# A minibinder for a phage NlpC/P60 domain

A phenylalanine near the target's N-terminus marked one end of this binding site, which ran across a lysine- and proline-bearing loop to a tyrosine on a helix. The target was an NlpC/P60 domain-containing protein from unclassified Caudoviricetes, and the binder was a helical design of 82 residues. All structures and changes in binding described here were predicted by computer, not observed in experiments.

Target sequence: MNQFEYCDRVNGLPWVNRAEGPNAYDCWGLVLDSFRQVDNLELPQISGYADHNVSTEDAADGAQNMRCFKPCKPQDGAIMALFNTKGQITHVGRCLAGRVLHATSGLGVVWETYPAITKRYGKLVQYFQFLPDRA

Starting binder: MSLADEVYDLLEEAVKDPDLSGYIAGIYSALEYILETGEENPYREELKKEILEDIEEMKKKAKEEEKEEIEKIKELIKEILQ

Co-folded model of the target and the binder:
Amino acid sequence: MNQFEYCDRVNGLPWVNRAEGPNAYDCWGLVLDSFRQVDNLELPQISGYADHNVSTEDAADGAQNMRCFKPCKPQDGAIMALFNTKGQITHVGRCLAGRVLHATSGLGVVWETYPAITKRYGKLVQYFQFLPDRA
Amino acid sequence: MSLADEVYDLLEEAVKDPDLSGYIAGIYSALEYILETGEENPYREELKKEILEDIEEMKKKAKEEEKEEIEKIKELIKEILQ
Repeated sequence: MNQFEYCDRVNGLPWVNRAEGPNAYDCWGLVLDSFRQVDNLELPQISGYADHNVSTEDAADGAQNMRCFKPCKPQDGAIMALFNTKGQITHVGRCLAGRVLHATSGLGVVWETYPAITKRYGKLVQYFQFLPDRA
Repeated sequence: MSLADEVYDLLEEAVKDPDLSGYIAGIYSALEYILETGEENPYREELKKEILEDIEEMKKKAKEEEKEEIEKIKELIKEILQ
């Protein structure tokens, strides 16, 4: 599925805790599904996410130190990560078709411009490339 | 290094205000996507318009001494997008 088709399909869908699609997502679940549907790739499984033992934010934070994620520019296909001042990831999204696709409990799935992301989250946003050969 | 990477580096050097980083990110991401997908992308014209609007909006918010360099980069982007 191309990026615009995927984003059009999921934009506006509700946020549901632990949802990975096709009808609802949380933040990590949307990133996981975007890799499955757009790239035919499976991200590494995070212990406790699927069985509800960790939050979507904790799953994303647990992934940040894996060797298969490398810092990058906001390139197409990147993962956008929001950090708190303690260096923990508190939110994630996917860089698709010139914007950022992400799911929040307040807004559901939205496909926002980078200026909007910066206005909402400030400078604590960073980007990571998934390297499947290191997974 | 892609033409989008060159534009990103030029913009990062020209504009130091971290509050404007979202414009640089958006311009880079959209430009990189257009170059990757080519002329068969049905959203190409919409993305071109967004890039040019974003660089113009960034220029309006930038320091006066930065605006000339931003305008030069805007003209480079127009040439890339021809």

In each round, a script made one swap in the parent, meaning the best design up to that point.

## The face of helix 2

Round 1 was P18Q, at the start of binder helix 2, where the proline rested against target K123. The predicted call was flat, and the parent stayed. Glutamine touched the same lysine, which suggested that this contact did not require a proline.

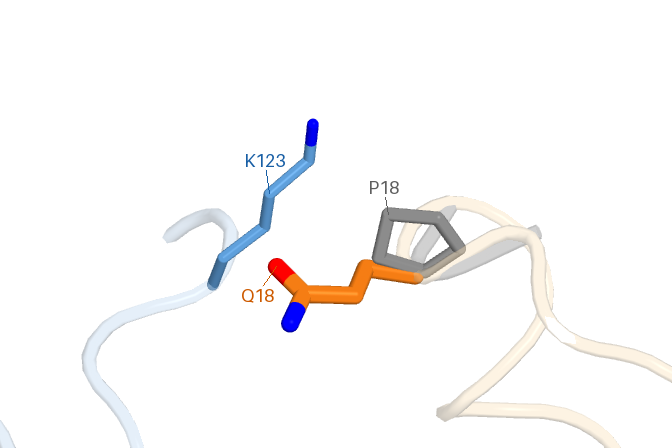
Binder P18Q beside target K123, with the old side chain in gray, the new one in orange and target residues in blue. Only one of the repeated predictions is pictured each time, with dashes for its possible hydrogen bonds; the discussion ignores those that don't recur across predictions.

Round 2 made Y33L farther along helix 2, where the tyrosine lay against target Q3, F4, D76 and A97. The variant was a stronger predicted binder and became the parent. Leucine kept the nonpolar contacts with F4 and A97. Binder E36 no longer sat near the like charge of target D76, although binder S29 lost its hydrogen bond to the backbone of target P74. A compact side chain may have let the helix settle more comfortably.

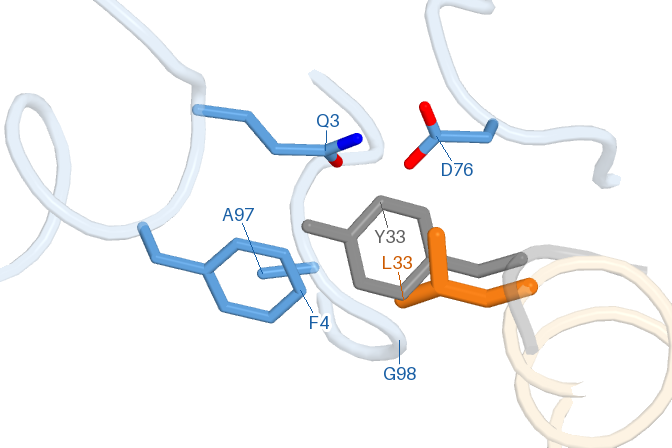
Binder Y33L with target Q3, F4, D76, A97 and G98.

Round 3 tried S29K in the middle of helix 2, replacing a serine that touched and hydrogen-bonded to target Y114. Predicted binding got far worse, and the swap was dropped. The variant could not be placed reliably on the target. A long, charged lysine probably had no room where serine had fitted.

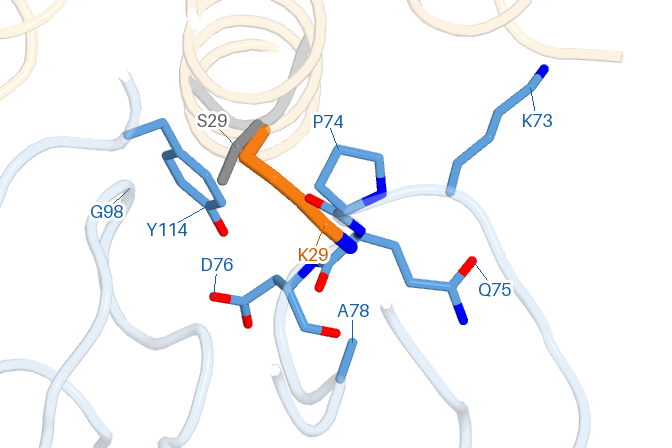
Binder S29K, laid onto the parent's pose, among target residues including P74, D76, G98 and Y114.

Round 4 made G22A, at a helix 2 glycine whose backbone hydrogen-bonded to target T118. The computed call was sharply down, so glycine stayed. No dependable binding arrangement emerged. Alanine usually suits a helix better than glycine, but here even a methyl group may have held the two backbones apart.

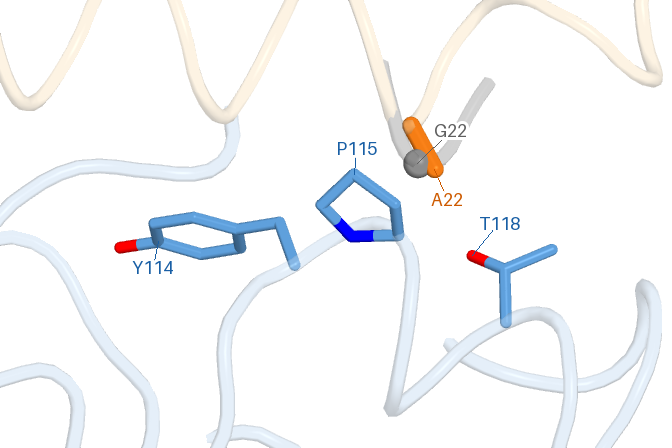
Binder G22A with target Y114, P115 and T118.

Round 5 was Y28M, where the helix 2 tyrosine lay along target K73, P74 and Q75. This was a weaker binder in the model and was not kept. Methionine reached the same residues, and binder S29 gained a hydrogen bond to target D76. The flat, rigid ring may simply have covered this loop better than a flexible chain.

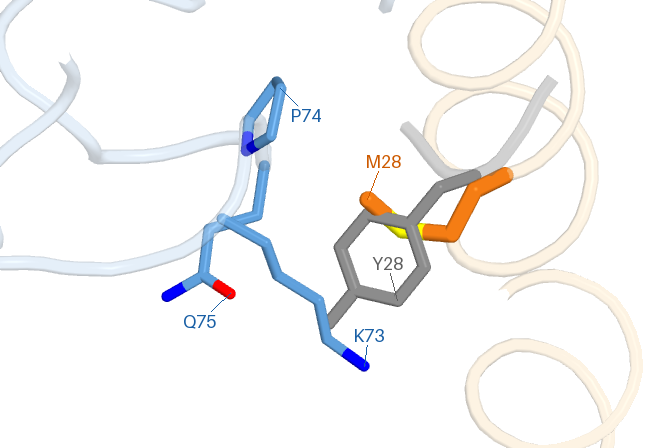
Binder Y28M against target K73, P74 and Q75.

## The loop and helix 3 near target F4

Round 6 tried Y43V in the binder loop after helix 2. The tyrosine touched target F4 and hydrogen-bonded to target D8. Predicted binding stayed about where it was, and the parent was retained. Valine kept the F4 contact without the hydrogen bond, so nonpolar contact appeared to be enough.

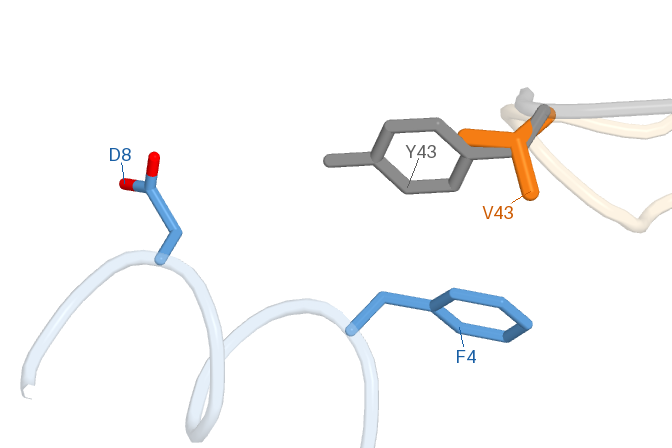
Binder Y43V with target F4 and D8.

Round 7 replaced the same tyrosine, next to target F4 and D8, with glutamate (Y43E). The predicted call was down, and the swap was discarded. The variant's position on the target was uncertain. Unlike tyrosine or valine, glutamate would have offered F4 little nonpolar surface while bringing a negative charge toward D8.

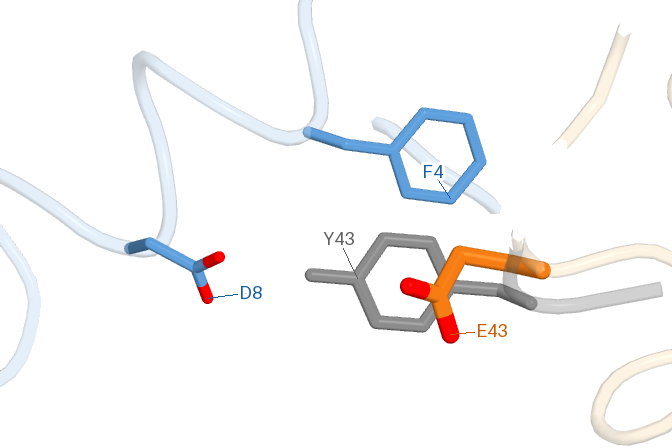
Binder Y43E with target F4 and D8.

Round 8 made L47M in helix 3, where the leucine only grazed target A97 and G98 in the parent. The variant was a stronger modelled binder and became the new parent. Methionine made fuller contact with A97, plausibly because its longer, unbranched chain could bend toward the target.

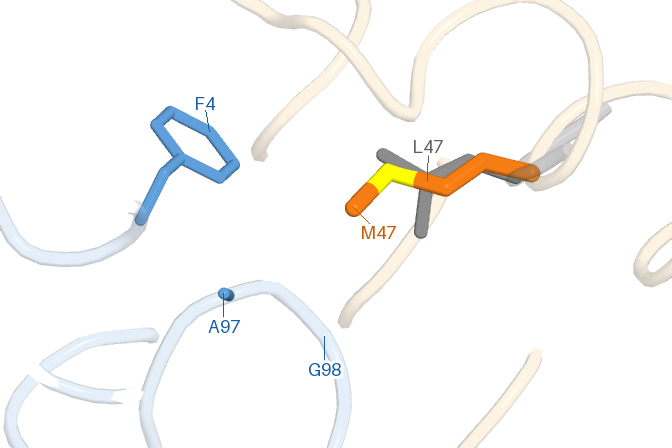
Binder L47M near target F4, A97 and G98.

## Around target K73 and P74

Round 9 was Y8R in helix 1, at a tyrosine that leaned on target K73 and P74. Predicted binding got far better, and the swap joined Y33L and L47M in the parent. Arginine lay against K73 despite their like charges. The salt bridges from binder D5 and D9 to K73 gave way to one from binder E12. Binder S29 also gained contact with target G98, while binder P18 left target K123. This rearrangement may have seated the binder better, but the contacts did not clearly explain so large a gain.

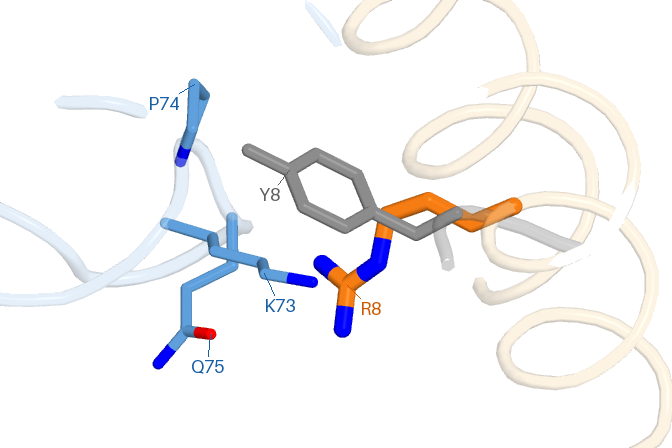
Binder Y8R with target K73, P74 and Q75.

Round 10 tried A25V, where the helix 2 alanine nestled against target P74 and Y114. The computed call was down, so alanine stayed. Valine touched both residues, but binder R8 no longer rested on target K73. The extra bulk may have nudged the binder away from the loop.

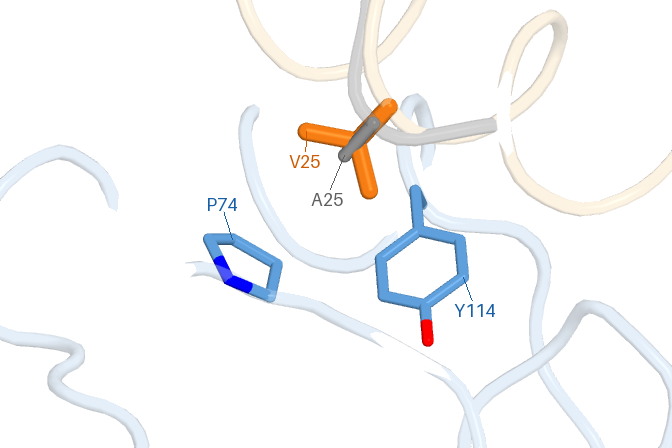
Binder A25V against target P74 and Y114.

## Near target R99, P115 and A97

Round 11 made E50Y in helix 3, replacing a glutamate that formed a salt bridge with target R99. The variant was a much weaker predicted binder and was set aside. The binder shifted, with the new tyrosine against target F4 and W111. Binder R8 and E12 lost their contacts with target K73, and binder E46 came near the like charge of target D8. The new aromatic contacts apparently could not make up for the lost charge pairs.

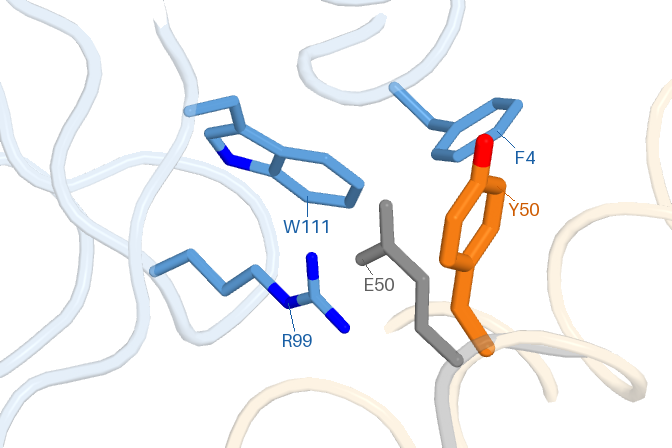
Binder E50Y with target F4, R99 and W111, the old binder laid onto the new pose.

Round 12 was Y23F, where the helix 2 tyrosine rested on target P115. Modelled binding was essentially unchanged, and the parent stayed. Phenylalanine made the same contact, suggesting that the hydroxyl added little.

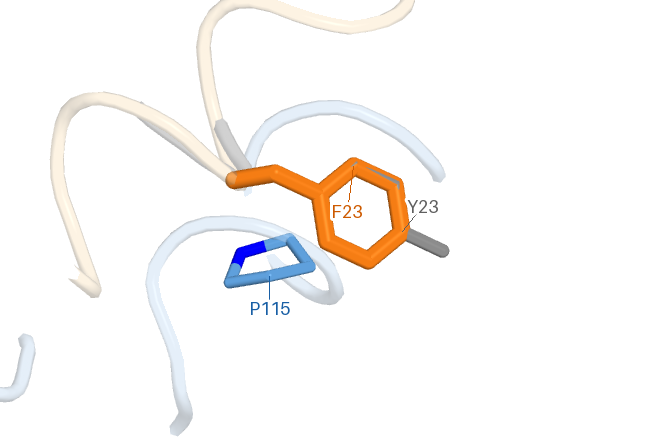
Binder Y23F against target P115.

Round 13 tried L33M in helix 2, where the leucine now touched target D76 and A97. The predicted call was down, and leucine was kept. Methionine also reached target Q3 and F4, as the original tyrosine had, and binder S29 touched target Y114. Both longer side chains fared worse than leucine, so compact shape seemed to matter more than reach.

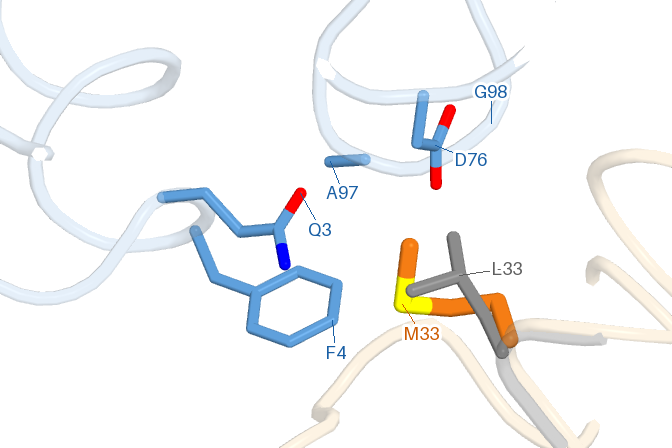
Binder L33M with target Q3, F4, D76, A97 and G98.

## Facing target F4, T118 and R99

Round 14 made N41F, at a binder loop asparagine that lay against target F4. This was a far weaker binder in the model and was dropped. The complex had no trustworthy arrangement. Two aromatic rings might have paired well, but asparagine can adopt turn shapes that phenylalanine disfavors, and the loop may have depended on that.

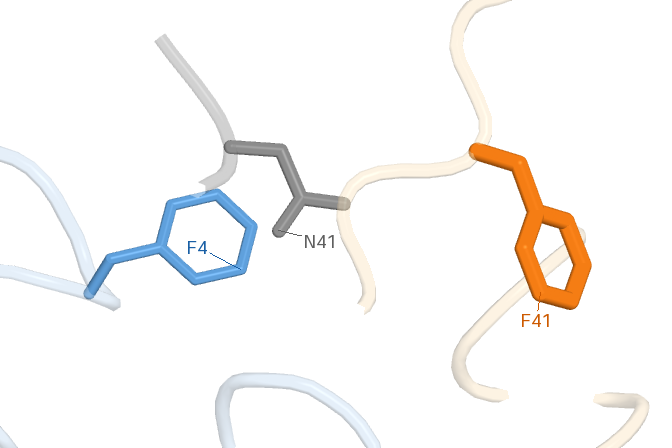
Binder N41F beside target F4, with the variant laid onto the parent's pose.

Round 15 was M47I in helix 3, where the methionine now only brushed target F4 and A97. Predicted binding got much worse, so methionine stayed. Isoleucine held no consistent contact with the target. Binder L33 traded target D76 for F4, and binder Y43 lost target W111. Branching next to the backbone may have disturbed the local packing in a way that leucine and methionine did not.

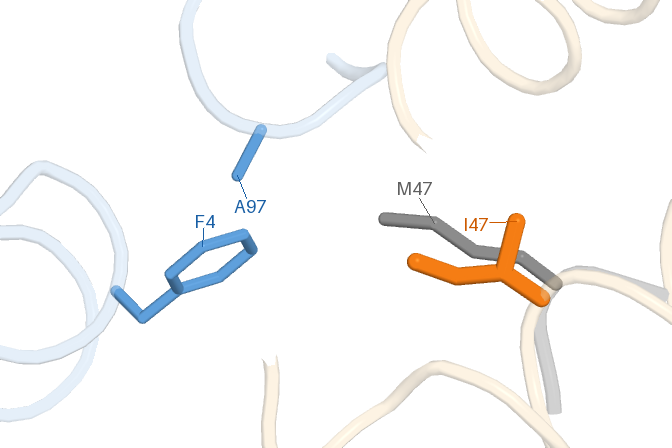
Binder M47I near target F4 and A97.

Round 16 tried N41I at the loop asparagine next to target F4. The computed call was steeply down, and the swap was discarded. Isoleucine made no lasting target contact, and the binder moved. Binder R8 and E12 left target K73, binder E6 and D17 paired with target R99 and K119, and binder L10 met target P115. A change in loop shape could again have been responsible.

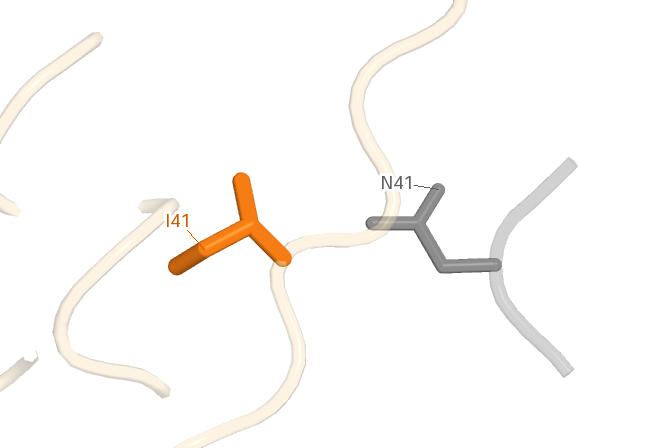
Binder N41I, with the old binder laid onto the new pose and no target residue close enough to draw.

Round 17 made G22I, where the helix 2 glycine now just skimmed target Y114, P115 and T118. The variant was a far weaker predicted binder and was not kept. It found no convincing place on the target. As with alanine, the likely cause was lack of room for a side chain.

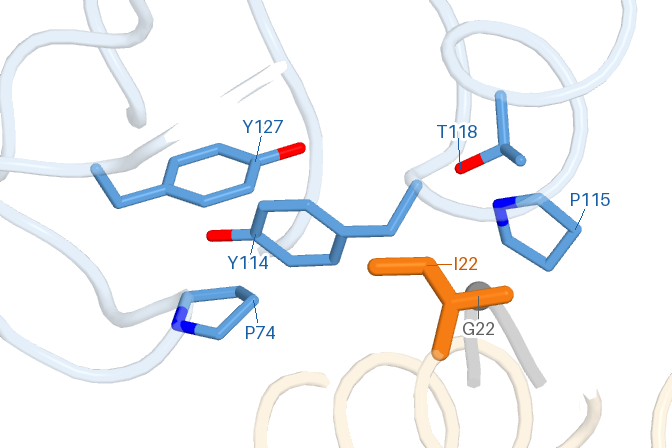
Binder G22I among target P74, Y114, P115, T118 and Y127.

Round 18 was E50R, at the helix 3 glutamate paired with target R99. Modelled binding got far worse, and glutamate stayed. The binding arrangement became uncertain. Arginine would have turned attraction into repulsion, and together with the tyrosine result this pointed to a need for the negative charge.

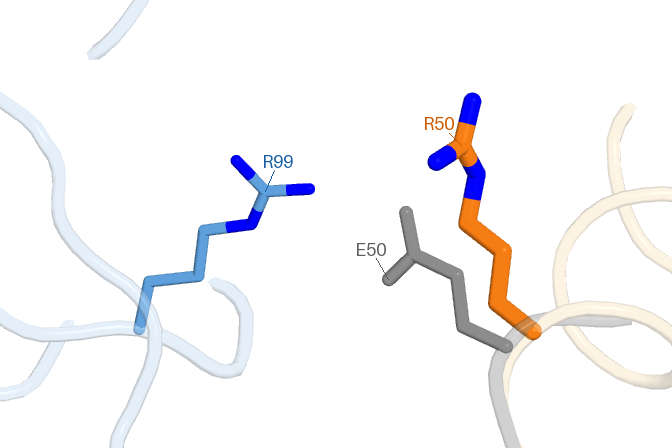
Binder E50R beside target R99, with the variant laid onto the parent's pose.

Round 19 tried N41L, again at the loop asparagine touching target F4. The predicted call was far down, and the parent was retained. The variant could not be positioned with any certainty. Leucine is close to asparagine in size, so bulk alone seemed an unlikely cause. All three nonpolar replacements may have lacked the amide or backbone preferences that shaped the loop.

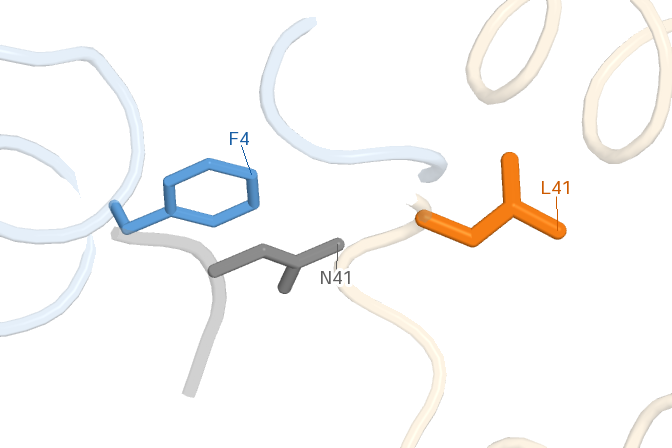
Binder N41L beside target F4, with the variant laid onto the parent's pose.

## The resulting interface

The best design came from round 9 and carried Y8R, Y33L and L47M. It was predicted to bind far better than the starting design, with a confidently modelled interface.

Final binder: MSLADEVRDLLEEAVKDPDLSGYIAGIYSALELILETGEENPYREEMKKEILEDIEEMKKKAKEEEKEEIEKIKELIKEILQ

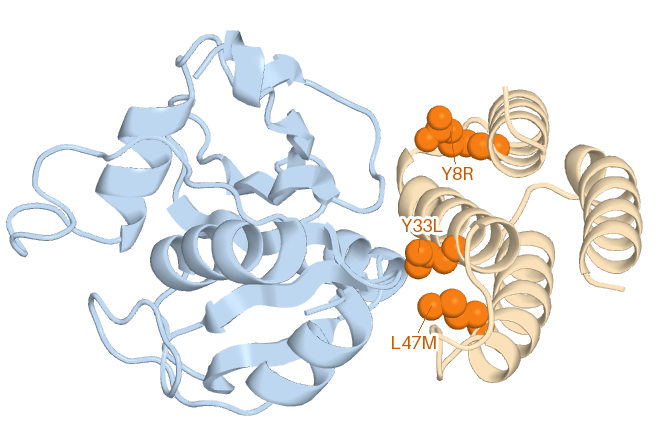
The final complex, with the target in pale blue, the binder in pale orange and side chains that differ from the start as orange spheres.

The predictions favored a close fit of binder helix 2 against target P74, Y114 and P115. That meant glycine at binder position 22 and small side chains at 25 and 29, with aromatic rings at 23 and 28 on either side. Near target A97 and F4, they favored compact leucine at binder 33, flexible methionine at 47, asparagine at 41, and tyrosine or valine at 43. At the edges, they favored binder E50 opposite target R99, and arginine at binder 8, which came with a salt bridge from binder E12 to target K73.

The changes to avoid, according to the predictions, were added bulk at binder 22, 25 or 29, a longer side chain at 33, a nonpolar replacement at 41, an acid at 43, isoleucine at 47 and loss of the negative charge at 50.